# Edits to a minibinder against archaeal ribosomal protein S8

The target was the 30S ribosomal protein S8 from Archaea.

Target sequence: MVQIDIISNMMSAIRNAEAVRKREVIIYPSSKFAIQILKLLKQEGYIEDFQVINDGRGNKLRILLNGSINDCKAIKPRFPVSRDSIHEYVRQYLPSREIGILIISTSKGIKTHKECIEENIGGVLVAYVY

Starting binder sequence: GDEDEWELEFLKQMLERMIRFAAERSRELYLVMRRLFRAVLRGEDLSEEDYEALRKFRGSPSAKRFQKLLKILARKMKKRRKKKQ

Folding the sequences together gives this model.
Amino acid sequence: MVQIDIISNMMSAIRNAEAVRKREVIIYPSSKFAIQILKLLKQEGYIEDFQVINDGRGNKLRILLNGSINDCKAIKPRFPVSRDSIHEYVRQYLPSREIGILIISTSKGIKTHKECIEENIGGVLVAYVY
Amino acid sequence: GDEDEWELEFLKQMLERMIRFAAERSRELYLVMRRLFRAVLRGEDLSEEDYEALRKFRGSPSAKRFQKLLKILARKMKKRRKKKQ
Repeated sequence: MVQIDIISNMMSAIRNAEAVRKREVIIYPSSKFAIQILKLLKQEGYIEDFQVINDGRGNKLRILLNGSINDCKAIKPRFPVSRDSIHEYVRQYLPSREIGILIISTSKGIKTHKECIEENIGGVLVAYVY
Repeated sequence: GDEDEWELEFLKQMLERMIRFAAERSRELYLVMRRLFRAVLRGEDLSEEDYEALRKFRGSPSAKRFQKLLKILARKMKKRRKKKQ
């Protein structure tokens, strides 16, 4: 049975909410992985905040939007990337070298492509945002 | 080149979108964002004192993102003006 992809659903929900200028979007269920991505999005300024809502059924995530996202999408499959291969994905998914981020899952946590380059660390490609 | 023109227009659209969101949430932030954006569009070279108007909002992810994008736009517009001379 194909599992529900929490990250793909979250990124689609954010994309759709931003497209119609909603103030927030609520996703269910939450996961630790989704929370780590939201922390990165807030750090980078793409969302204003998020809240974990404990409702006894597997927590919801309330995401406060700020108009900073023009597009975002989970990338499937989750390609392994190295410091050297990141530039190909930047060219493929981002509008320019200076605009947007690739979200990469690494052994040291969820990081942007710039952080991966600076720290000389690879991981798996998860999503793009710009 | 043509790629530079596309990037400038895209940056303008991103900043305009952020200003529209601010208009519905914070009049004070909206007015600062709008003023700075219009100044950059007129070709003004903003100083750090001009960006200081955003300092009271520095805990805000949207203000932080707006300032980053605005600085990129300003730099690229200035660079393009010098190439045309």

All structures and binding effects described here were computed, and none was measured.

1. The first mutant, E7N, was disfavored by the calculation, so the starting design remained the current lead. In the binder's first helix, E7 had rested against the target's S96 and hydrogen bonded to it. The shorter asparagine only grazed target P95 and S96. Losing that reach probably cost more than was gained by removing a negative charge near target E98.

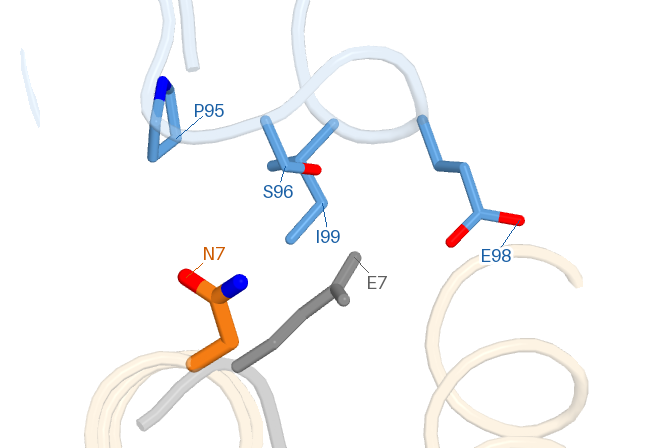
E7N beside target P95, S96, E98 and I99, with the old side chain gray, the new one orange and target residues blue, as in all close-ups. Only one of the repeated predictions is pictured each time, with dashes for its possible hydrogen bonds; the discussion ignores those that don't recur across predictions.

2. The calculation disfavored R17A/E24K, both in helix 1. Binder R17 had formed a salt bridge with target E18 and hydrogen bonds to the backbone of target E18 and I69, none of which alanine could supply. K24 lost the backbone hydrogen bond that E24 had made to target R23. Either loss could have contributed, and a new salt bridge from binder K68 to target E44 did not compensate.

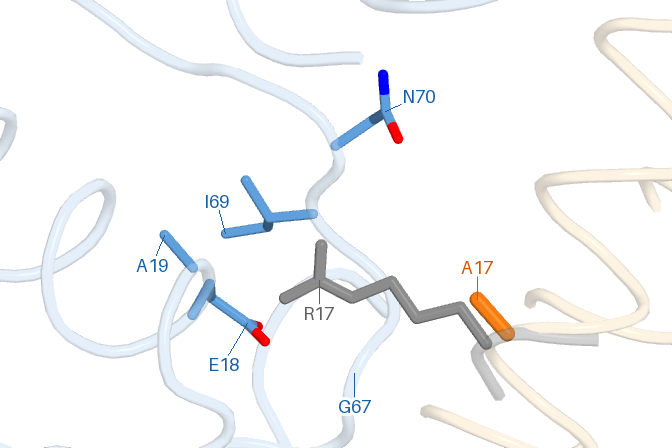
R17A with target E18, A19, G67, I69 and N70.

3. F10H was strongly disfavored. The phenylalanine in helix 1 had nestled among the target's N70, P95, I99 and Y130, whereas histidine merely brushed N70. Binder M14 picked up contacts with target N70 and Y130, but a smaller, more polar ring at position 10 appeared to suit this largely nonpolar patch poorly.

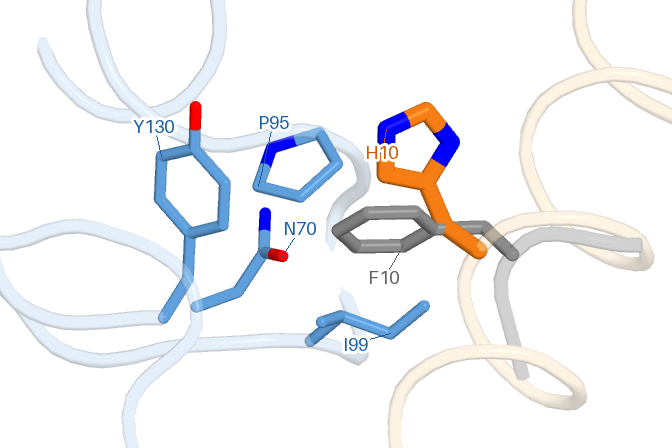
F10H among target N70, P95, I99 and Y130.

4. The mutant E7K/L11F was also strongly disfavored. Lysine removed the like-charge pairing with target E98, but formed no salt bridge there and gave up the hydrogen bond to target S96. One helical turn along, F11 touched target I99 just as leucine had. The lost bond and the added bulk were both plausible causes and could not be separated.

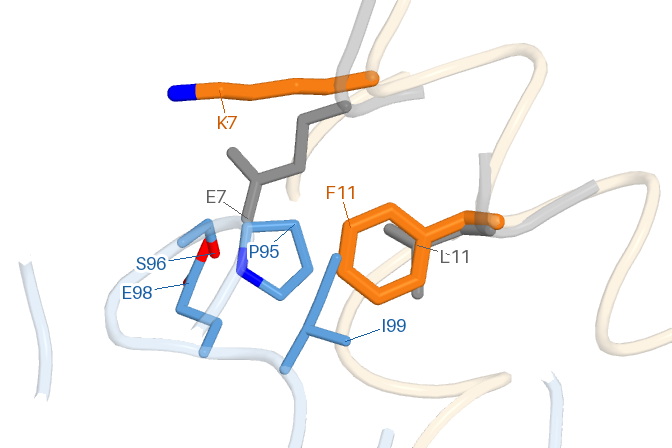
E7K/L11F near target P95, S96, E98 and I99.

5. F21V/Y51H was favored by the calculation and became the current lead. In helix 1, valine kept the phenylalanine's contacts with target N66 and G67 but no longer reached target R21, while binder M14 gained contact with target N70. Position 51, in helix 3, had no lasting contact with the target as either residue. A smaller side chain may have let helix 1 settle better, although neither edit was tested alone.

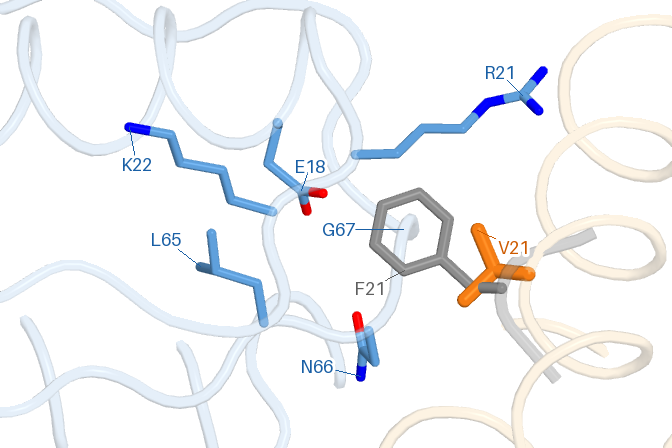
F21V with target E18, R21, N66 and G67.

6. The calculation favored M14K, which was carried forward. Methionine in helix 1 had lain against target N70 and I99. Lysine gave up I99 but stayed against N70, hydrogen bonding to it and to the backbone of target S68. Its amine, at the end of a long aliphatic stem, probably satisfied polar groups that methionine could only cover. Binder R65 also gained a salt bridge and a hydrogen bond with target E44.

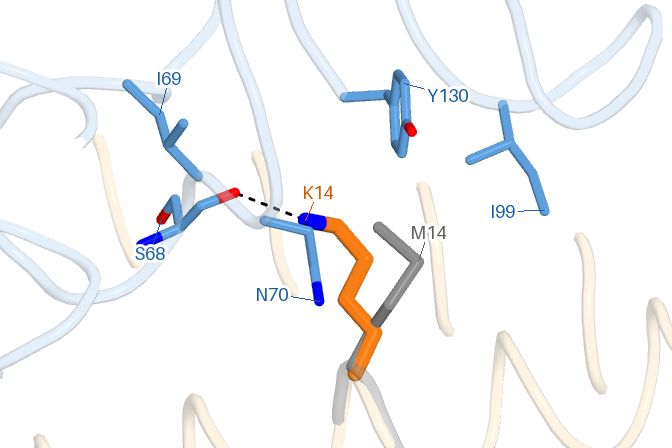
M14K beside target S68, I69, N70 and I99.

7. R17F was strongly disfavored relative to the new lead. The arginine had donated hydrogen bonds to the backbone of target E18, G67 and I69 and paired with the charge of E18. Phenylalanine leaned on target R21 and G67 but offered neither donors nor charge. Binder K14 also lost its bond to target N70, and binder S60 and S62 lost theirs to target E48, suggesting a disturbance that spread across the interface.

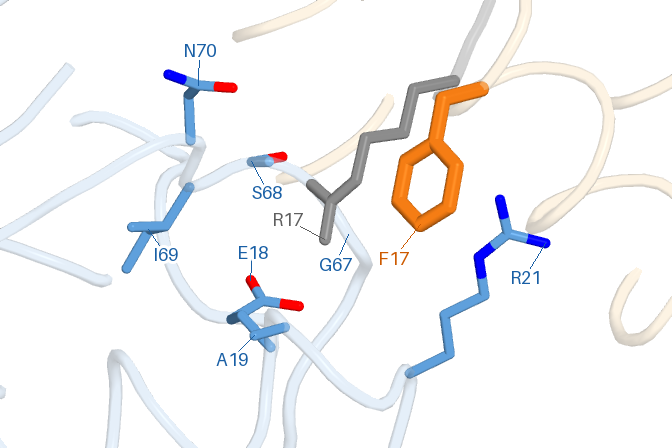
R17F with target E18, R21, G67 and I69.

8. P61G/R65Q, in helix 4, was favored and became the current lead. Proline had sat against target G45 and E48; glycine, which unlike proline has a backbone NH, hydrogen bonded to E48 through its main chain, while binder S60 and S62 lost their bonds to that residue. Q65 lost the arginine's salt bridge to target E44 and hydrogen bond to target Y46, but retained the bond to the E44 backbone and lay against target G45, Y46 and S68. Binder L69 now reached target I99. The two edits may together have reseated the helix.

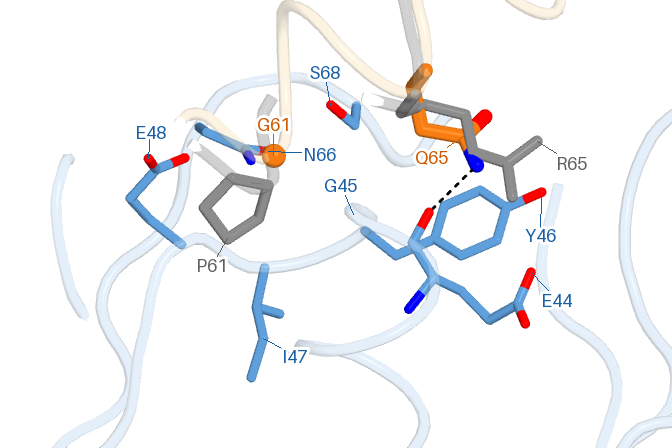
P61G/R65Q along target E44, G45, Y46, E48 and S68.

9. The calculation was indifferent to E5K/D45E, and the lead was unchanged. Neither position 5 in helix 1 nor position 45 in a binder loop engaged the target consistently, before or after the edits. This probably explained why even a charge reversal went unnoticed.

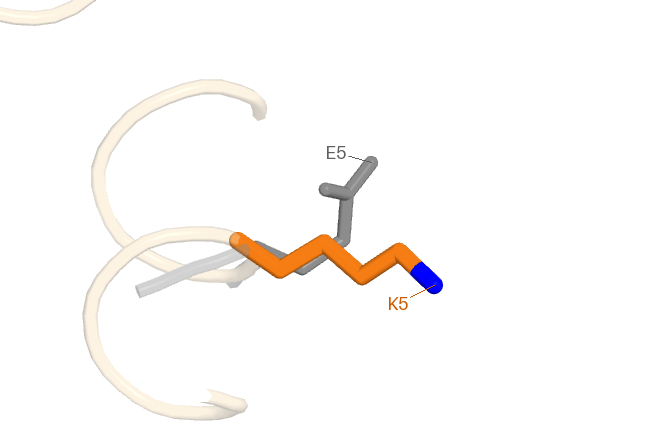
E5K, with no target residue close enough to be drawn.

10. F10M was strongly disfavored. Methionine preserved the contacts with target P95 and I99 but lost those with target N70 and Y130. Taken with F10H, this suggested that neither nonpolar character nor a ring was sufficient alone, and that the patch needed the broad, nonpolar face of phenylalanine.

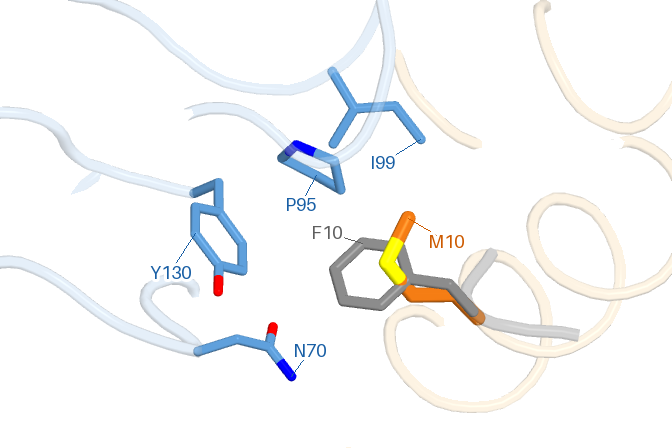
F10M among target N70, P95, I99 and Y130.

11. The calculation disfavored V21H/S60Y. Like the original phenylalanine, H21 reached target R21 as well as G67, and binder R25 lost its hydrogen bond to the backbone of that target arginine. In the loop before helix 4, tyrosine skimmed target E48 no more closely than serine had. The result was consistent with a preference for a small residue at position 21, though the tyrosine might have shared the blame.

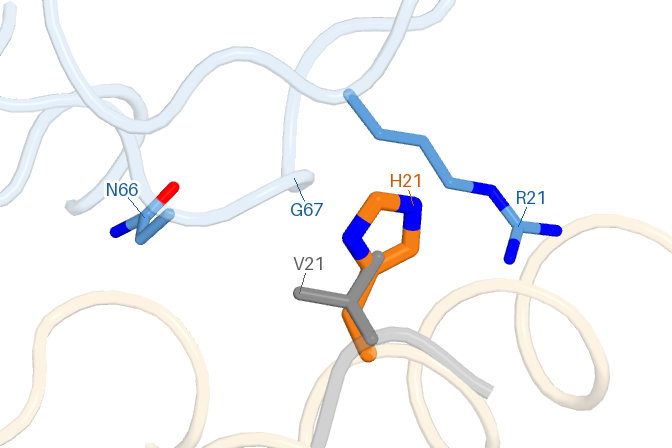
V21H beside target R21, N66 and G67.

12. R25E/L69Q was strongly disfavored. In helix 1, E25 turned a like-charge pairing with target R23 into a salt bridge, but surrendered the arginine's hydrogen bonds to the backbone of target R21 and L65. In helix 4, the polar Q69 largely withdrew from target I99. Binder M18, V21 and E24 lost contacts too. The new charge pair apparently could not make up for these combined losses.

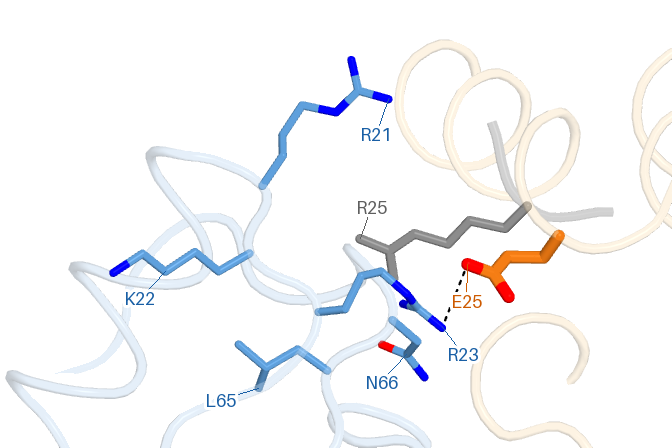
R25E with target R21, R23, L65 and N66.

13. S62D was disfavored by the calculation. The serine, early in helix 4, had rested against target N66. Aspartate lost that contact and brought a negative charge close to target E48, and the backbone hydrogen bond from binder G61 to E48 disappeared. Repulsion between the carboxylates was the likely cause.

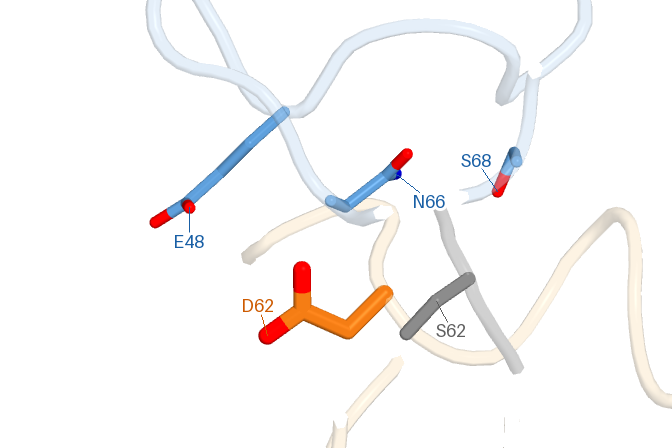
S62D near target E48, N66 and S68.

14. R20E was neither favored nor disfavored, and was not retained. In helix 1, it replaced a like-charge pairing with target R21 by a salt bridge. At the same time, binder R17 lost its salt bridge to target E18, its hydrogen bond to the backbone of target I69 and its close fit against target G67. The gain and the losses may have cancelled.

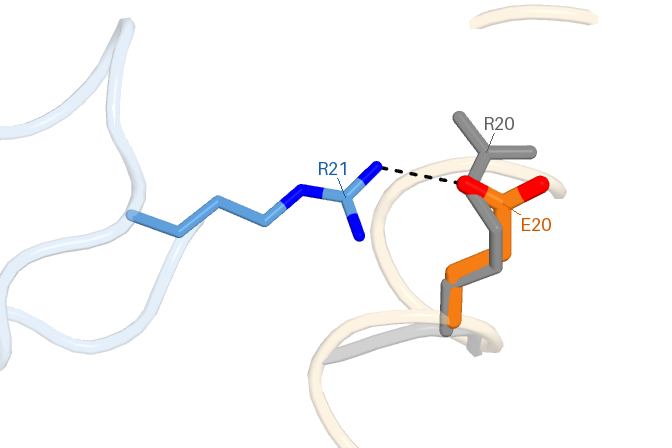
R20E beside target R21.

15. The calculation strongly disfavored F10D/S62G. Aspartate made no persistent contact with the patch that F10 had covered, and glycine only lightly touched the target around N66. Binder K14 also lost its hydrogen bonds to target S68 and N70. Given the other results at position 10, removing the phenylalanine was probably enough to explain the outcome, leaving the effect of S62G uncertain.

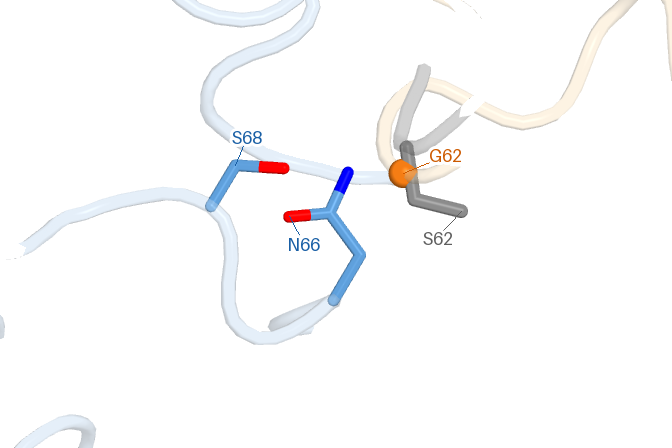
S62G with target N66 and S68.

16. E7Y/E24K was disfavored. Tyrosine kept the hydrogen bond to target S96, added one to target E98 and reached target I99, so its contacts did not explain the result. K24 kept its backbone bond to target R23 but placed a positive charge near target R21, with which E24 had formed a salt bridge in the current lead. That reversal was the likelier cause, although it was never isolated.

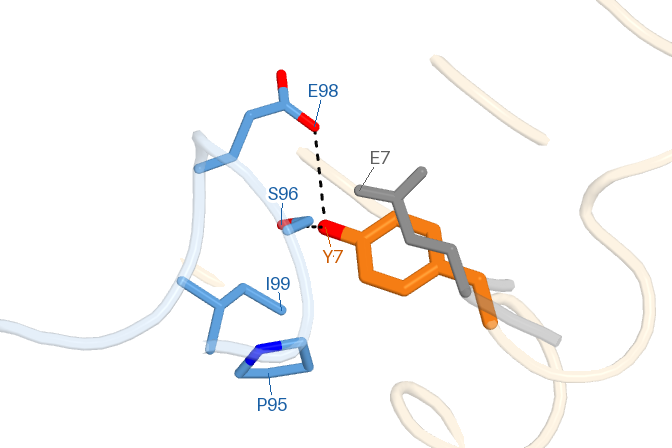
E7Y near target P95, S96, E98 and I99.

17. K14R/Q65R was disfavored as well. R14 hydrogen bonded to the backbone of target G67, S68 and I69 but lost the lysine's bond to target N70. Neighboring binder R17 shifted toward target A19 and R21, giving up G67 and its salt bridge with E18. The restored R65 regained its hydrogen bond to target Y46. The larger head of R14 may have displaced R17, but a cost from R65 could not be excluded.

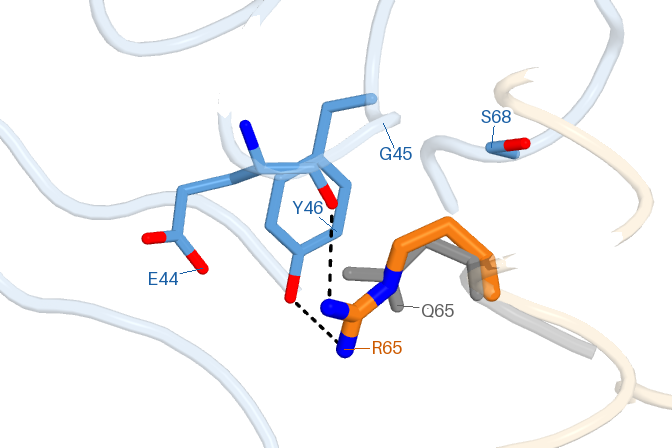
Q65R along target E44, G45, Y46 and S68.

18. K14E/R75K was strongly disfavored. E14 still hydrogen bonded to target N70 but, lacking a side-chain donor, lost the bond to the backbone of target S68. Binder R17 also lost its salt bridge and hydrogen bond with target E18. In helix 4, K75 maintained the arginine's salt bridge to target E98, which made the charge reversal at position 14 the more probable cause.

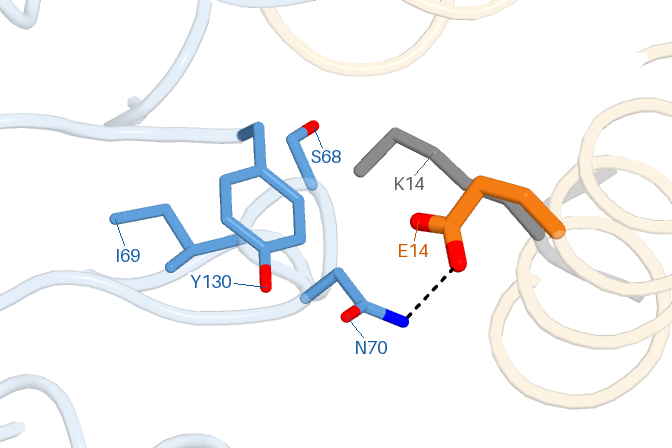
K14E beside target S68, I69, N70 and Y130.

The best design overall was mutant 8, which carried M14K/F21V/Y51H/P61G/R65Q. The calculation strongly favored it over the starting design, and its interface was predicted with confidence.

Final binder sequence: GDEDEWELEFLKQKLERMIRVAAERSRELYLVMRRLFRAVLRGEDLSEEDHEALRKFRGSGSAKQFQKLLKILARKMKKRRKKKQ

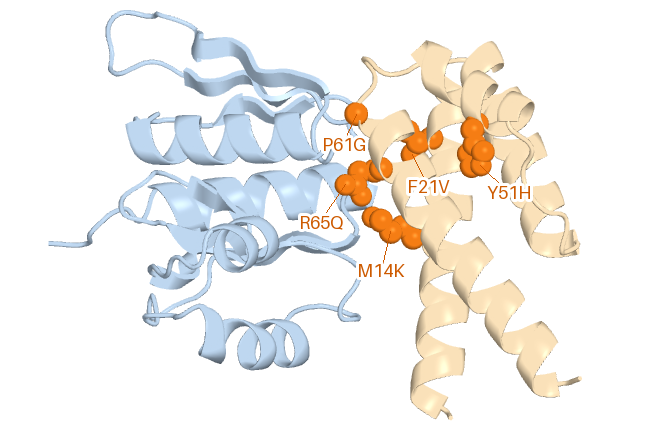
The final complex, with the target pale blue, the binder pale orange and side chains that differ from the start shown as orange spheres.

The predictions favored a binder that met this target with helices 1 and 4. The clearest requirement was phenylalanine at binder position 10, spanning target N70, P95, I99 and Y130, with leucines 11 and 69 also touching I99. Beside this patch, the predictions favored long, positively charged hydrogen-bond donors: lysine at 14 for target N70 and the S68 backbone, and arginine at 17 for target E18 and the backbone around G67 and I69. Glutamate at 7, bonded to target S96, was preferred to asparagine.

Evidence from paired edits was less certain, but it pointed to a small residue at 21 against target G67, glutamate at 24 near target R21, and arginine at 25 bonding to the target backbone. In helix 4, G61 and Q65 were favored together along target E44 to E48. Basic residues at 68, 75 and 76 paired with target E44 and E98, though their importance was not tested separately.

The predictions argued against histidine, methionine or aspartate at 10, against removing the donors at 14 and 17, and against an acid at 62 beside target E48. New salt bridges brought no predicted gain in the mutants that also lost existing hydrogen bonds to the target's backbone.